Target: Nudix hydrolase domain-containing protein, in the sequence used here: MQKIRAKAVCLFRNDGKILLAEGYDPIKDEHYVLPLGGGIEFGESSQAAAEREVQEEISAATSDFSLLGVSENIFSCNGKPGHEIVFVYEARFQDELLYQQDIIHGIETNGVPIVTRWFDIDLLRSGEINFYPHGIVDMI
Starting binder, a 68-residue minibinder: QDEFDFDFEDLADEFGGYDVDVLREAFQDFRRYFPEVLRETGDPELIKKLFRRFLRNYLRFRRIRARQ

Predicted complex (target, then binder):
Amino acid sequence: MQKIRAKAVCLFRNDGKILLAEGYDPIKDEHYVLPLGGGIEFGESSQAAAEREVQEEISAATSDFSLLGVSENIFSCNGKPGHEIVFVYEARFQDELLYQQDIIHGIETNGVPIVTRWFDIDLLRSGEINFYPHGIVDMI
Amino acid sequence: QDEFDFDFEDLADEFGGYDVDVLREAFQDFRRYFPEVLRETGDPELIKKLFRRFLRNYLRFRRIRARQ
Repeated sequence: MQKIRAKAVCLFRNDGKILLAEGYDPIKDEHYVLPLGGGIEFGESSQAAAEREVQEEISAATSDFSLLGVSENIFSCNGKPGHEIVFVYEARFQDELLYQQDIIHGIETNGVPIVTRWFDIDLLRSGEINFYPHGIVDMI
Repeated sequence: QDEFDFDFEDLADEFGGYDVDVLREAFQDFRRYFPEVLRETGDPELIKKLFRRFLRNYLRFRRIRARQ
């Protein structure tokens, strides 16, 4: 519960937009967006974790990884504190058809649905959407 | 979802005349984020109150998204 977690996330660019998953925090009563990704497993590099998580979440193969930076994310979600060190990658989908889909659906390993959409970078910079983790907006 | 008989047409009118399908999608998300409330609370009026609160935020977020 009181652990610092290492995570890796991946950004995909499309004509001034990036692909983000939608979420909701019922304690804060707020919708938010975040990149695909997840926890780094023991013995796994951060790049391998980003690739694996995207494959698991939306069944998408990726390539051309570049590390954009590392973000420290100290937050509260569902009334619980969180502390994460987040490696932020940029990559490409191997399936070019994904760039033409308005919504890309997926499922977490625990069965929770994932809905991703393309979000305009200028909208994300405006602050009107809760975009997590903090600091990623400076990397886009 | 079928456990609660919301009048989505009345709700759509209340929130400015949205397409009922938008409200049905919102309710699917509500069930996903509030599963314990739906399972443990037997009070339909409380569930309606919580869904109205959720729906307001859902529609706001949808409108922000639609501007891009």

Every structure described here was modelled, and every statement about binding is a computed prediction that no laboratory measurement has tested.

## Variant 1: P35R

The first mutation replaced Pro35, in the binder's second helix, with arginine. Pro35 had no steady contact with the target. The starting binder served as the reference.

P35R was favored by the calculation, by a plain margin, and was carried forward as part of the new reference. The contacts explain little of this: Arg35 only grazed the target's Val112. Nearby, the binder's Tyr33 gained packing on target Gly23, and binder Asn57 exchanged a hydrogen bond to the side chain of target Asp29 for one to target Tyr24. Because proline generally fits poorly within a helix, its removal may have mattered more than the arginine itself.

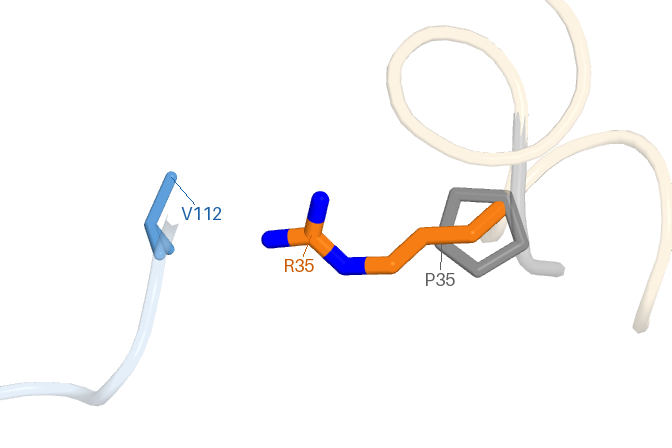
P35R, with the old proline in gray, the new arginine in orange and the target's Val112 in blue. Throughout, dashed lines are the polar contacts of just the one model drawn; a bond that most other predictions lack is treated as absent in the text.

## Variant 2: R32S

Arg32, also in the binder's second helix, packed on the target's Pro113. The mutation R32S exchanged this long, charged side chain for a small polar one.

The calculation put the variant level with the reference, which stayed as it was. Ser32 kept only a marginal contact with Pro113. The packing lost here was probably worth little to the predicted affinity, since shortening the side chain carried no visible cost.

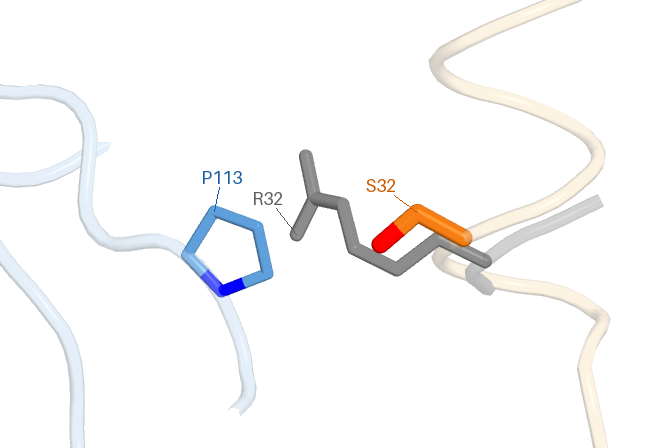
R32S beside the target's Pro113.

## Variant 3: F61Q

Phe61 sits in the binder's third helix, where its ring packed on Glu22, His31, Phe119 and Ile129 of the target. F61Q put a polar amide in place of that ring.

The mutation was strongly disfavored by the calculation, and Phe61 was kept. The model no longer placed the binder reliably, so no contacts can be read for Gln61. A likely reason is polarity: glutamine cannot replace the greasy aromatic surface that phenylalanine offered to Phe119 and Ile129.

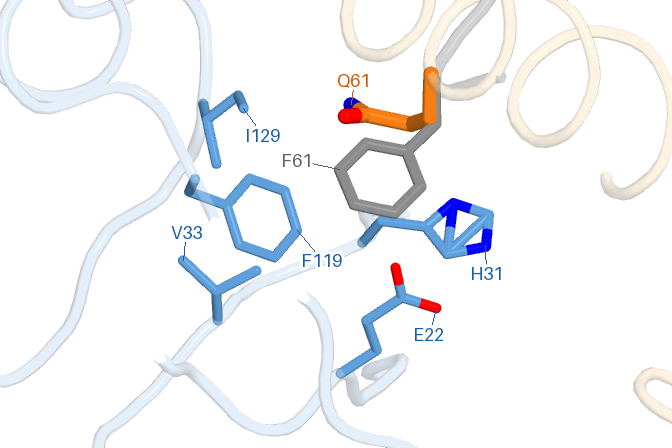
F61Q, laid onto the pose of the earlier design, with the target's Glu22, His31, Val33, Phe119 and Ile129.

## Variant 4: F34A/N57D

Two binder positions changed together. Phe34, in the second helix, packed on the target's Tyr24 and Pro26. Asn57, in the third, made hydrogen bonds to the side chain of Tyr24 and to the backbone of Asp29.

The pair was expected to reduce affinity by a large amount, and neither mutation was kept. Without a dependable pose, there were no new contacts to compare. Alanine removes the ring at position 34, while aspartate brings a negative charge close to the target's own Asp29. Either change could have contributed, and this variant cannot separate them.

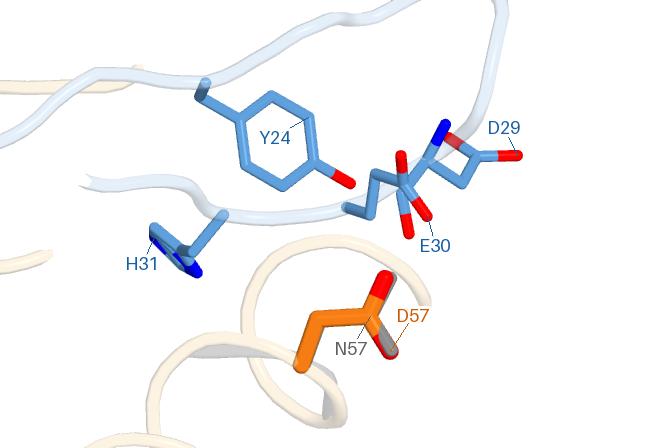
N57D, laid onto the pose of the earlier design, near the target's Tyr24, Asp29, Glu30 and His31.

## Variant 5: F61M/R65S

This variant returned to Phe61, with its packing on target Glu22, His31, Phe119 and Ile129, and also changed Arg65, one turn further along the third helix. Arg65 formed a salt bridge with target Glu22 and packed on Arg117 and Phe119, although its charge also lay close to the like charge of Arg117. The mutations were F61M and R65S.

Together they were heavily disfavored by the calculation, so the reference did not change. Once more the model settled on no trustworthy placement. Methionine is hydrophobic but not aromatic, and serine cannot supply the positive charge that had paired with Glu22; how much each mattered is unknown.

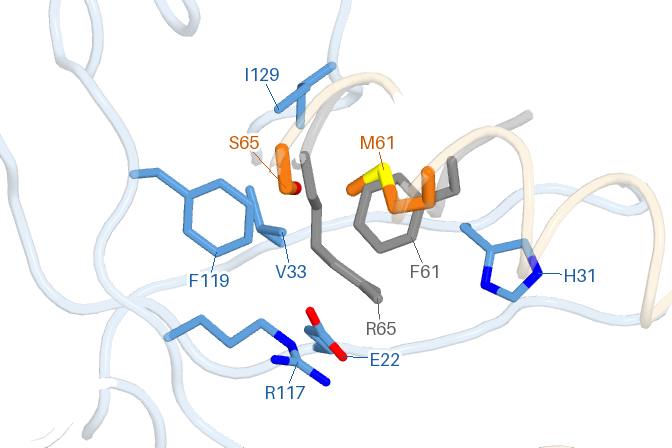
F61M and R65S, with the target's Glu22, His31, Val33, Arg117, Phe119 and Ile129.

## Variant 6: F34L/N57S

Here Phe34, which packed on target Tyr24 and Pro26, became leucine. Asn57, hydrogen-bonded to the Tyr24 side chain and the Asp29 backbone, became serine.

The double mutation was disfavored, plainly though less severely than the preceding pair, and was set aside. Leu34 held no steady contact with the target, whereas Ser57 formed hydrogen bonds to the side chains of Asp29 and His31. The surroundings shifted too: binder Phe30 moved onto Tyr24, Tyr33 left Gly23 and Tyr24 for Pro26, Arg53 gained a hydrogen bond to the Pro26 backbone, and Arg32 lost Pro113. Loss of the aromatic ring at position 34 is a plausible cause, but the variant does not isolate it.

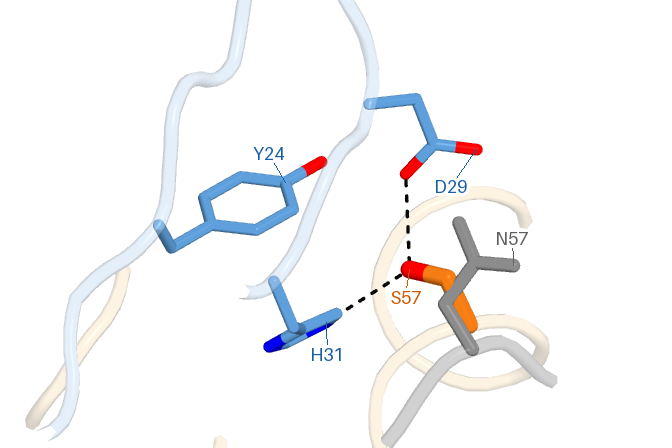
N57S near the target's Tyr24, Asp29 and His31.

## Variant 7: Y33F/R53Q

Tyr33, in the binder's second helix, packed on the target's Gly23 and Tyr24. Arg53, in the third, packed on Asp29 and formed a salt bridge with it. Y33F removed only a hydroxyl group, while R53Q removed a positive charge.

A large loss of affinity was predicted, and the reference kept both original residues. Phe33 still packed on Gly23 and Tyr24, but Gln53 hardly met Asp29. Two hydrogen bonds appeared elsewhere, from Arg32 to the Pro113 backbone and from Asn57 to the Asp29 side chain, without rescuing the result. The missing charge opposite Asp29 is the likelier cause, though the two mutations were tested together.

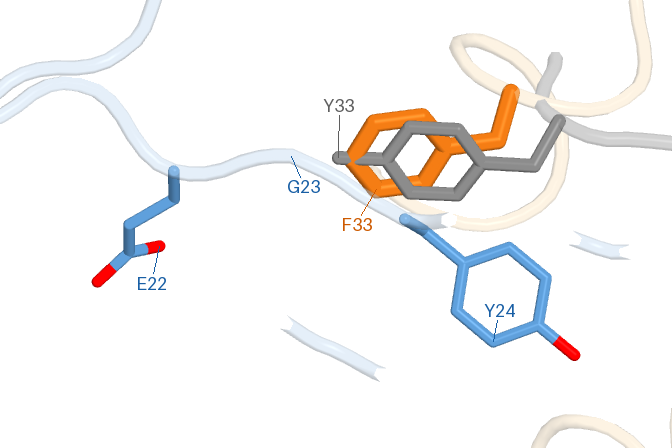
Y33F near the target's Glu22, Gly23 and Tyr24.

## Variant 8: R35E/Y58F

Arg35, introduced by the first variant, grazed Val112 of the target. Tyr58, in the third helix, packed on His31. The mutations R35E and Y58F reversed the charge at one position and removed a hydroxyl at the other.

Neither a gain nor a loss was predicted, and the reference was retained. Glu35 had no steady target contact, and Phe58 touched His31 only lightly. The charge at position 35 therefore seems unimportant, which fits the idea that losing the proline was what helped, unless two small effects canceled here.

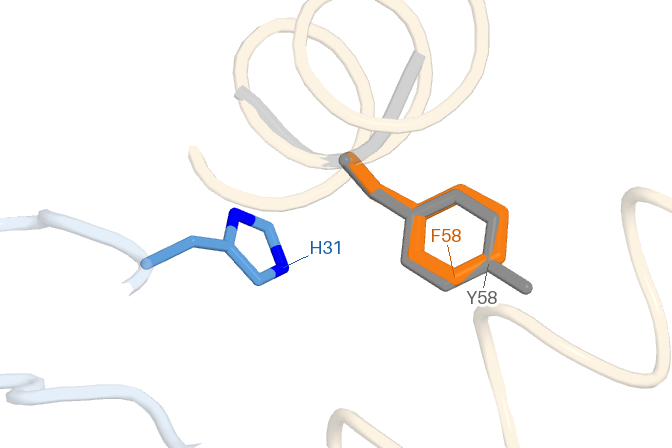
Y58F beside the target's His31.

## Variant 9: Y33Q/Q68I

Tyr33 packed on target Gly23 and Tyr24. Gln68, the binder's last residue, lies in a loop; it made hydrogen bonds to the backbones of Trp118 and Asp120 and packed on Phe119, Asp120 and Leu123. The variant carried Y33Q and Q68I.

It was strongly disfavored by the calculation, and both original residues stayed. No reliable pose emerged from which to read new contacts. Glutamine lacks the aromatic ring of Tyr33, and the side chain of isoleucine cannot form the hydrogen bonds of Gln68. Which loss weighed more cannot be told.

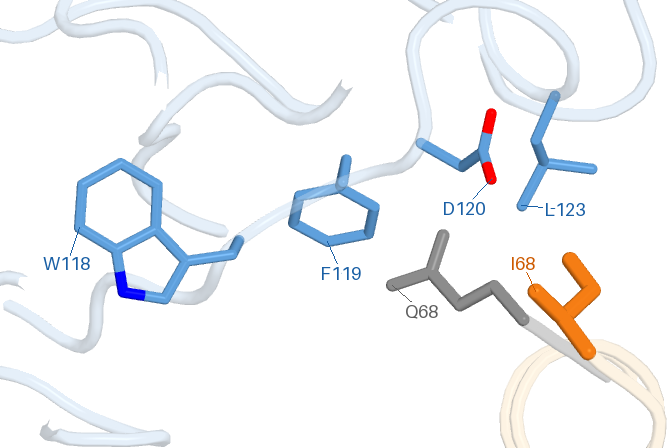
Q68I, laid onto the pose of the earlier design, with the target's Trp118, Phe119, Asp120 and Leu123.

## Variant 10: V37L

Val37, in the binder's second helix, had no steady contact with the target. V37L lengthened this hydrophobic side chain slightly.

The calculation saw no meaningful difference, and valine remained in the reference. Leu37 did reach the target, packing on Pro26 and Ile27. This added hydrophobic contact was evidently not enough to enhance the predicted affinity; the contacts do not show why.

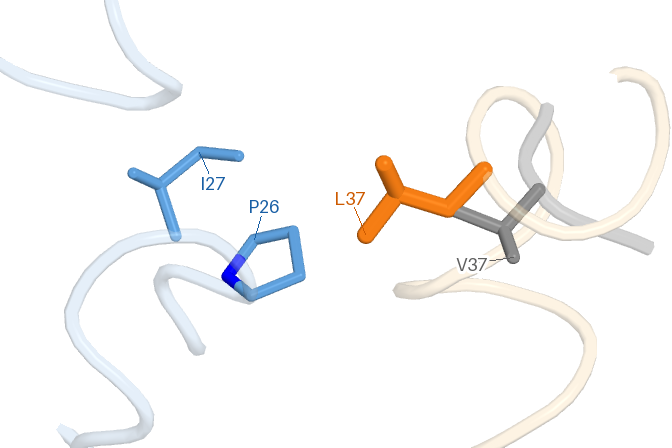
V37L with the target's Pro26 and Ile27.

## Variant 11: Y33F

The Tyr33 mutation seen earlier beside R53Q was now made alone. In the reference, Tyr33 packed on target Gly23 and Tyr24.

Y33F was predicted to be neutral, and tyrosine was kept. Phe33 preserved both packing contacts, and Arg32 gained a hydrogen bond to the Pro113 backbone. In this reference the ring seems to have done most of the work, with the hydroxyl adding little. The result also points to R53Q as the main source of the earlier loss.

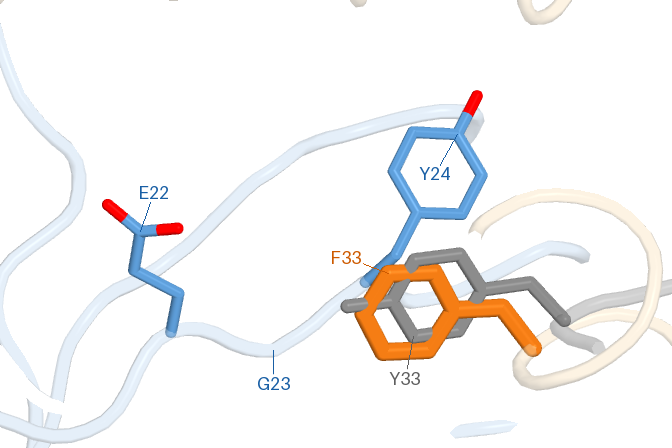
Y33F, tested alone, near the target's Glu22, Gly23 and Tyr24.

## Variant 12: R53V

Arg53 was next changed by itself. It packed on target Asp29 and held a salt bridge with it; R53V substituted a short, uncharged side chain.

This single mutation was expected to reduce affinity greatly, so arginine stayed. Val53 scarcely touched Asp29, and binder Asn57 lost its hydrogen bond to Tyr24. The simplest inference is that the site needs a positive charge to answer the acid of Asp29, which valine cannot provide.

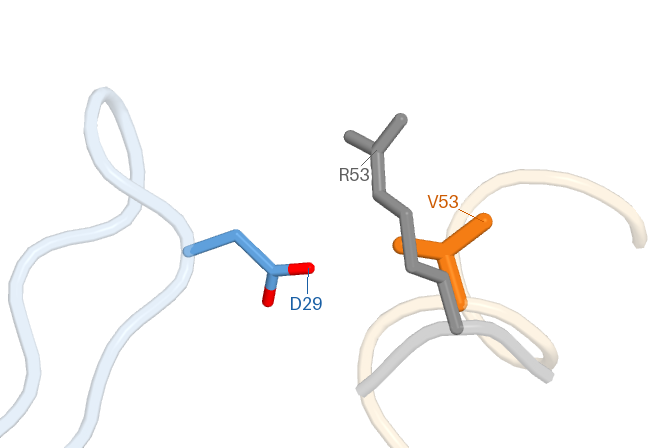
R53V beside the target's Asp29.

## Variant 13: F61I/R65A

Phe61 and Arg65 were again changed together, this time to isoleucine and alanine. Phe61 packed on target Glu22, His31, Phe119 and Ile129; Arg65 paired with Glu22 and packed on Arg117 and Phe119.

The calculation disfavored the variant by a wide margin, and the reference was unchanged. The binder's placement was too uncertain to give any new contacts. Isoleucine is hydrophobic, yet it lacks the flat aromatic surface of phenylalanine, and alanine removes the charge that faced Glu22. The two effects remain entangled.

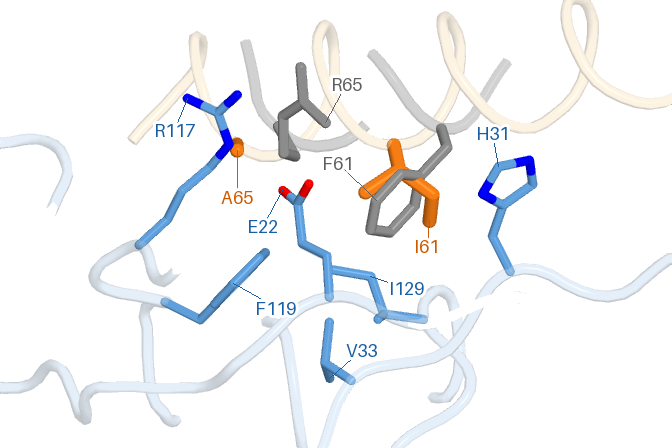
F61I and R65A, with the target's Glu22, His31, Val33, Arg117, Phe119 and Ile129.

## Variant 14: L23I/N57S

Leu23, in the second helix, had no steady target contact and became isoleucine. Asn57, hydrogen-bonded to the Tyr24 side chain and the Asp29 backbone, became serine, this time with Phe34 left intact.

The pair was expected to enhance affinity, by a plain margin, and both mutations joined P35R in the reference. Ile23 still did not contact the target. Ser57 made hydrogen bonds to the backbones of Asp29 and His31 and to the His31 side chain, while Phe61 gained packing on Val33 and Ile64 on Glu128. The small polar serine may suit this exposed stretch of backbone, but L23I was never tested separately.

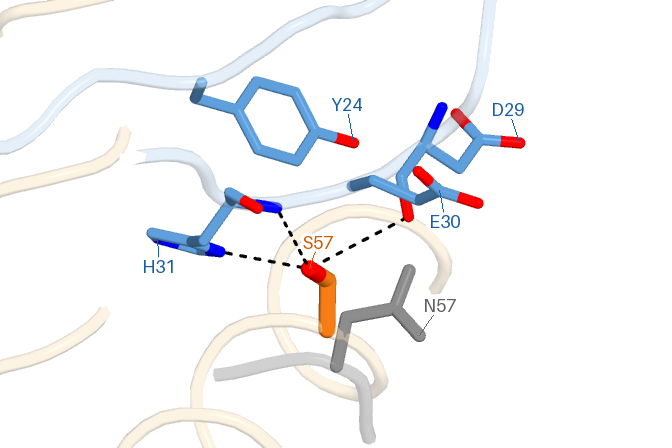
N57S near the target's Tyr24, Asp29, Glu30 and His31.

## Variant 15: Y33F

Y33F was tried again on the updated reference. There Tyr33 packed on target Gly23 and Tyr24 and also made a hydrogen bond to the backbone of Glu22.

This time the mutation was strongly disfavored by the calculation, and Tyr33 was retained. Phe33 kept its packing but had no hydroxyl with which to bond to Glu22, and Ser57 lost its hydrogen bonds to the Asp29 and His31 backbones. The same mutation had been neutral when the hydrogen bond to Glu22 was absent, so the value of the hydroxyl probably depends on its surroundings.

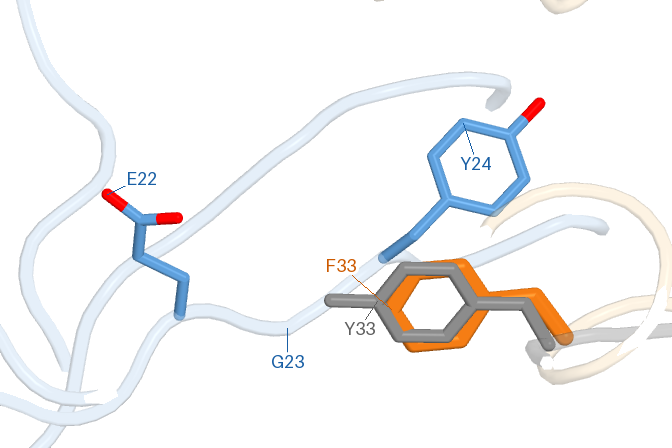
Y33F on the updated reference, near the target's Glu22, Gly23 and Tyr24.

## Variant 16: R53L/Q68M

Arg53 packed on and formed a salt bridge with target Asp29. Gln68 made hydrogen bonds to the Trp118 and Asp120 backbones and packed on Phe119, Asp120 and Leu123. They became leucine and methionine.

A large drop in affinity was predicted, and neither mutation was adopted. Leu53 had no steady contact, while Met68 kept the packing but not the hydrogen bonds. Ser57 also lost its backbone hydrogen bonds to Asp29 and His31, and Phe61 its packing on Ile129. Loss of the charge at position 53 is a probable contributor, given the result for R53V; the share due to Q68M is unknown.

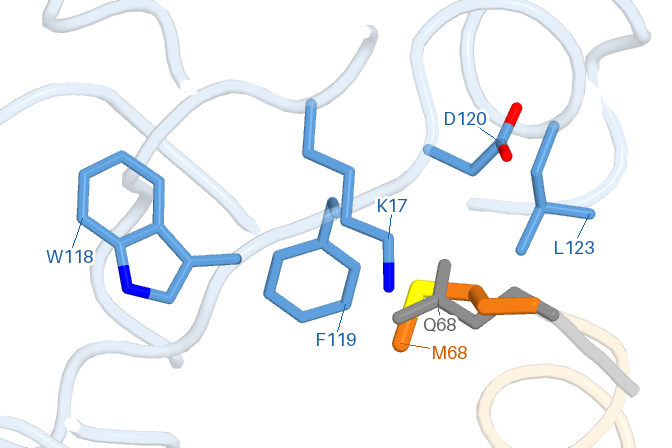
Q68M with the target's Lys17, Trp118, Phe119, Asp120 and Leu123.

## Variant 17: P44K

Pro44, near the start of the binder's third helix, had no steady contact with the target. P44K introduced a long, positively charged side chain.

The prediction did not move appreciably, and proline was kept. Lys44 made no steady contact either, which is consistent with a position away from the interface.

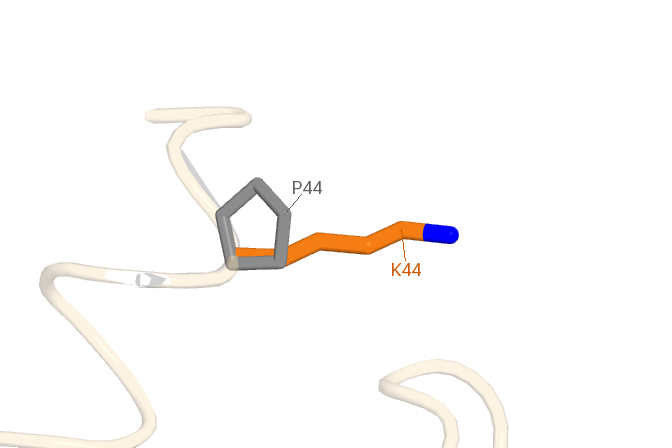
P44K, at a position with no target residue close enough to be drawn.

## The final design

The best design overall was the starting binder with P35R, L23I and N57S. The calculation favored it over the start by a large margin.

Final binder: QDEFDFDFEDLADEFGGYDVDVIREAFQDFRRYFREVLRETGDPELIKKLFRRFLRSYLRFRRIRARQ

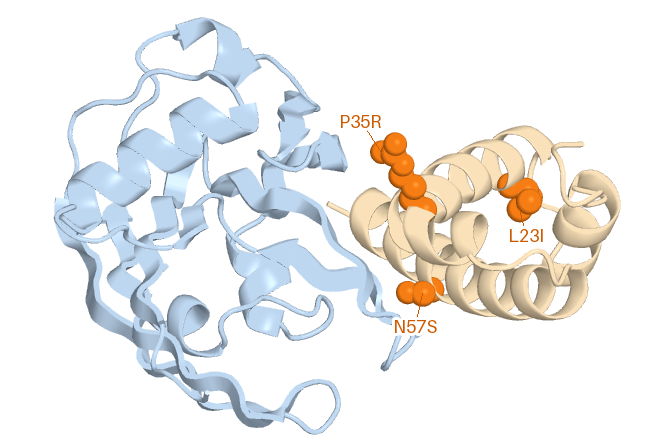
The whole final complex, with the target in pale blue, the binder in pale orange and the side chains that differ from the start as orange spheres.

## What this target wants from a binder

The predictions favor an interface carried by the binder's second and third helices. Position 61 calls for phenylalanine, set among target Glu22, His31, Val33, Phe119 and Ile129. Glutamine failed there alone; methionine and isoleucine failed too, but only alongside changes at Arg65.

Position 53 calls for arginine, facing Asp29. Valine was costly by itself, and the variants carrying glutamine or leucine fared as badly. Uncharged replacements are best avoided.

Position 33 favors tyrosine. Its ring packs on Gly23 and Tyr24, and its hydroxyl appears to matter once it bonds to the Glu22 backbone. An aromatic residue also looks preferable at position 34, against Tyr24 and Pro26, although leucine and alanine were tested only with changes at position 57. There, a small polar serine is the favored choice, with the reservation that it arrived with L23I. Aspartate, near the target's acids, looks risky but was not tested alone.

Arg65, opposite Glu22, and Gln68, bonded to the Trp118 and Asp120 backbones, are best kept, though neither was changed in isolation. Phe54, Ile64 and Arg67 also make contacts but were never varied.

Other positions appear more forgiving. Serine was tolerated at 32, leucine at 37 and lysine at 44, while phenylalanine at 58 was tolerated together with glutamate at 35. At position 35, replacing proline was favored, and the charge of its replacement seemed to matter little.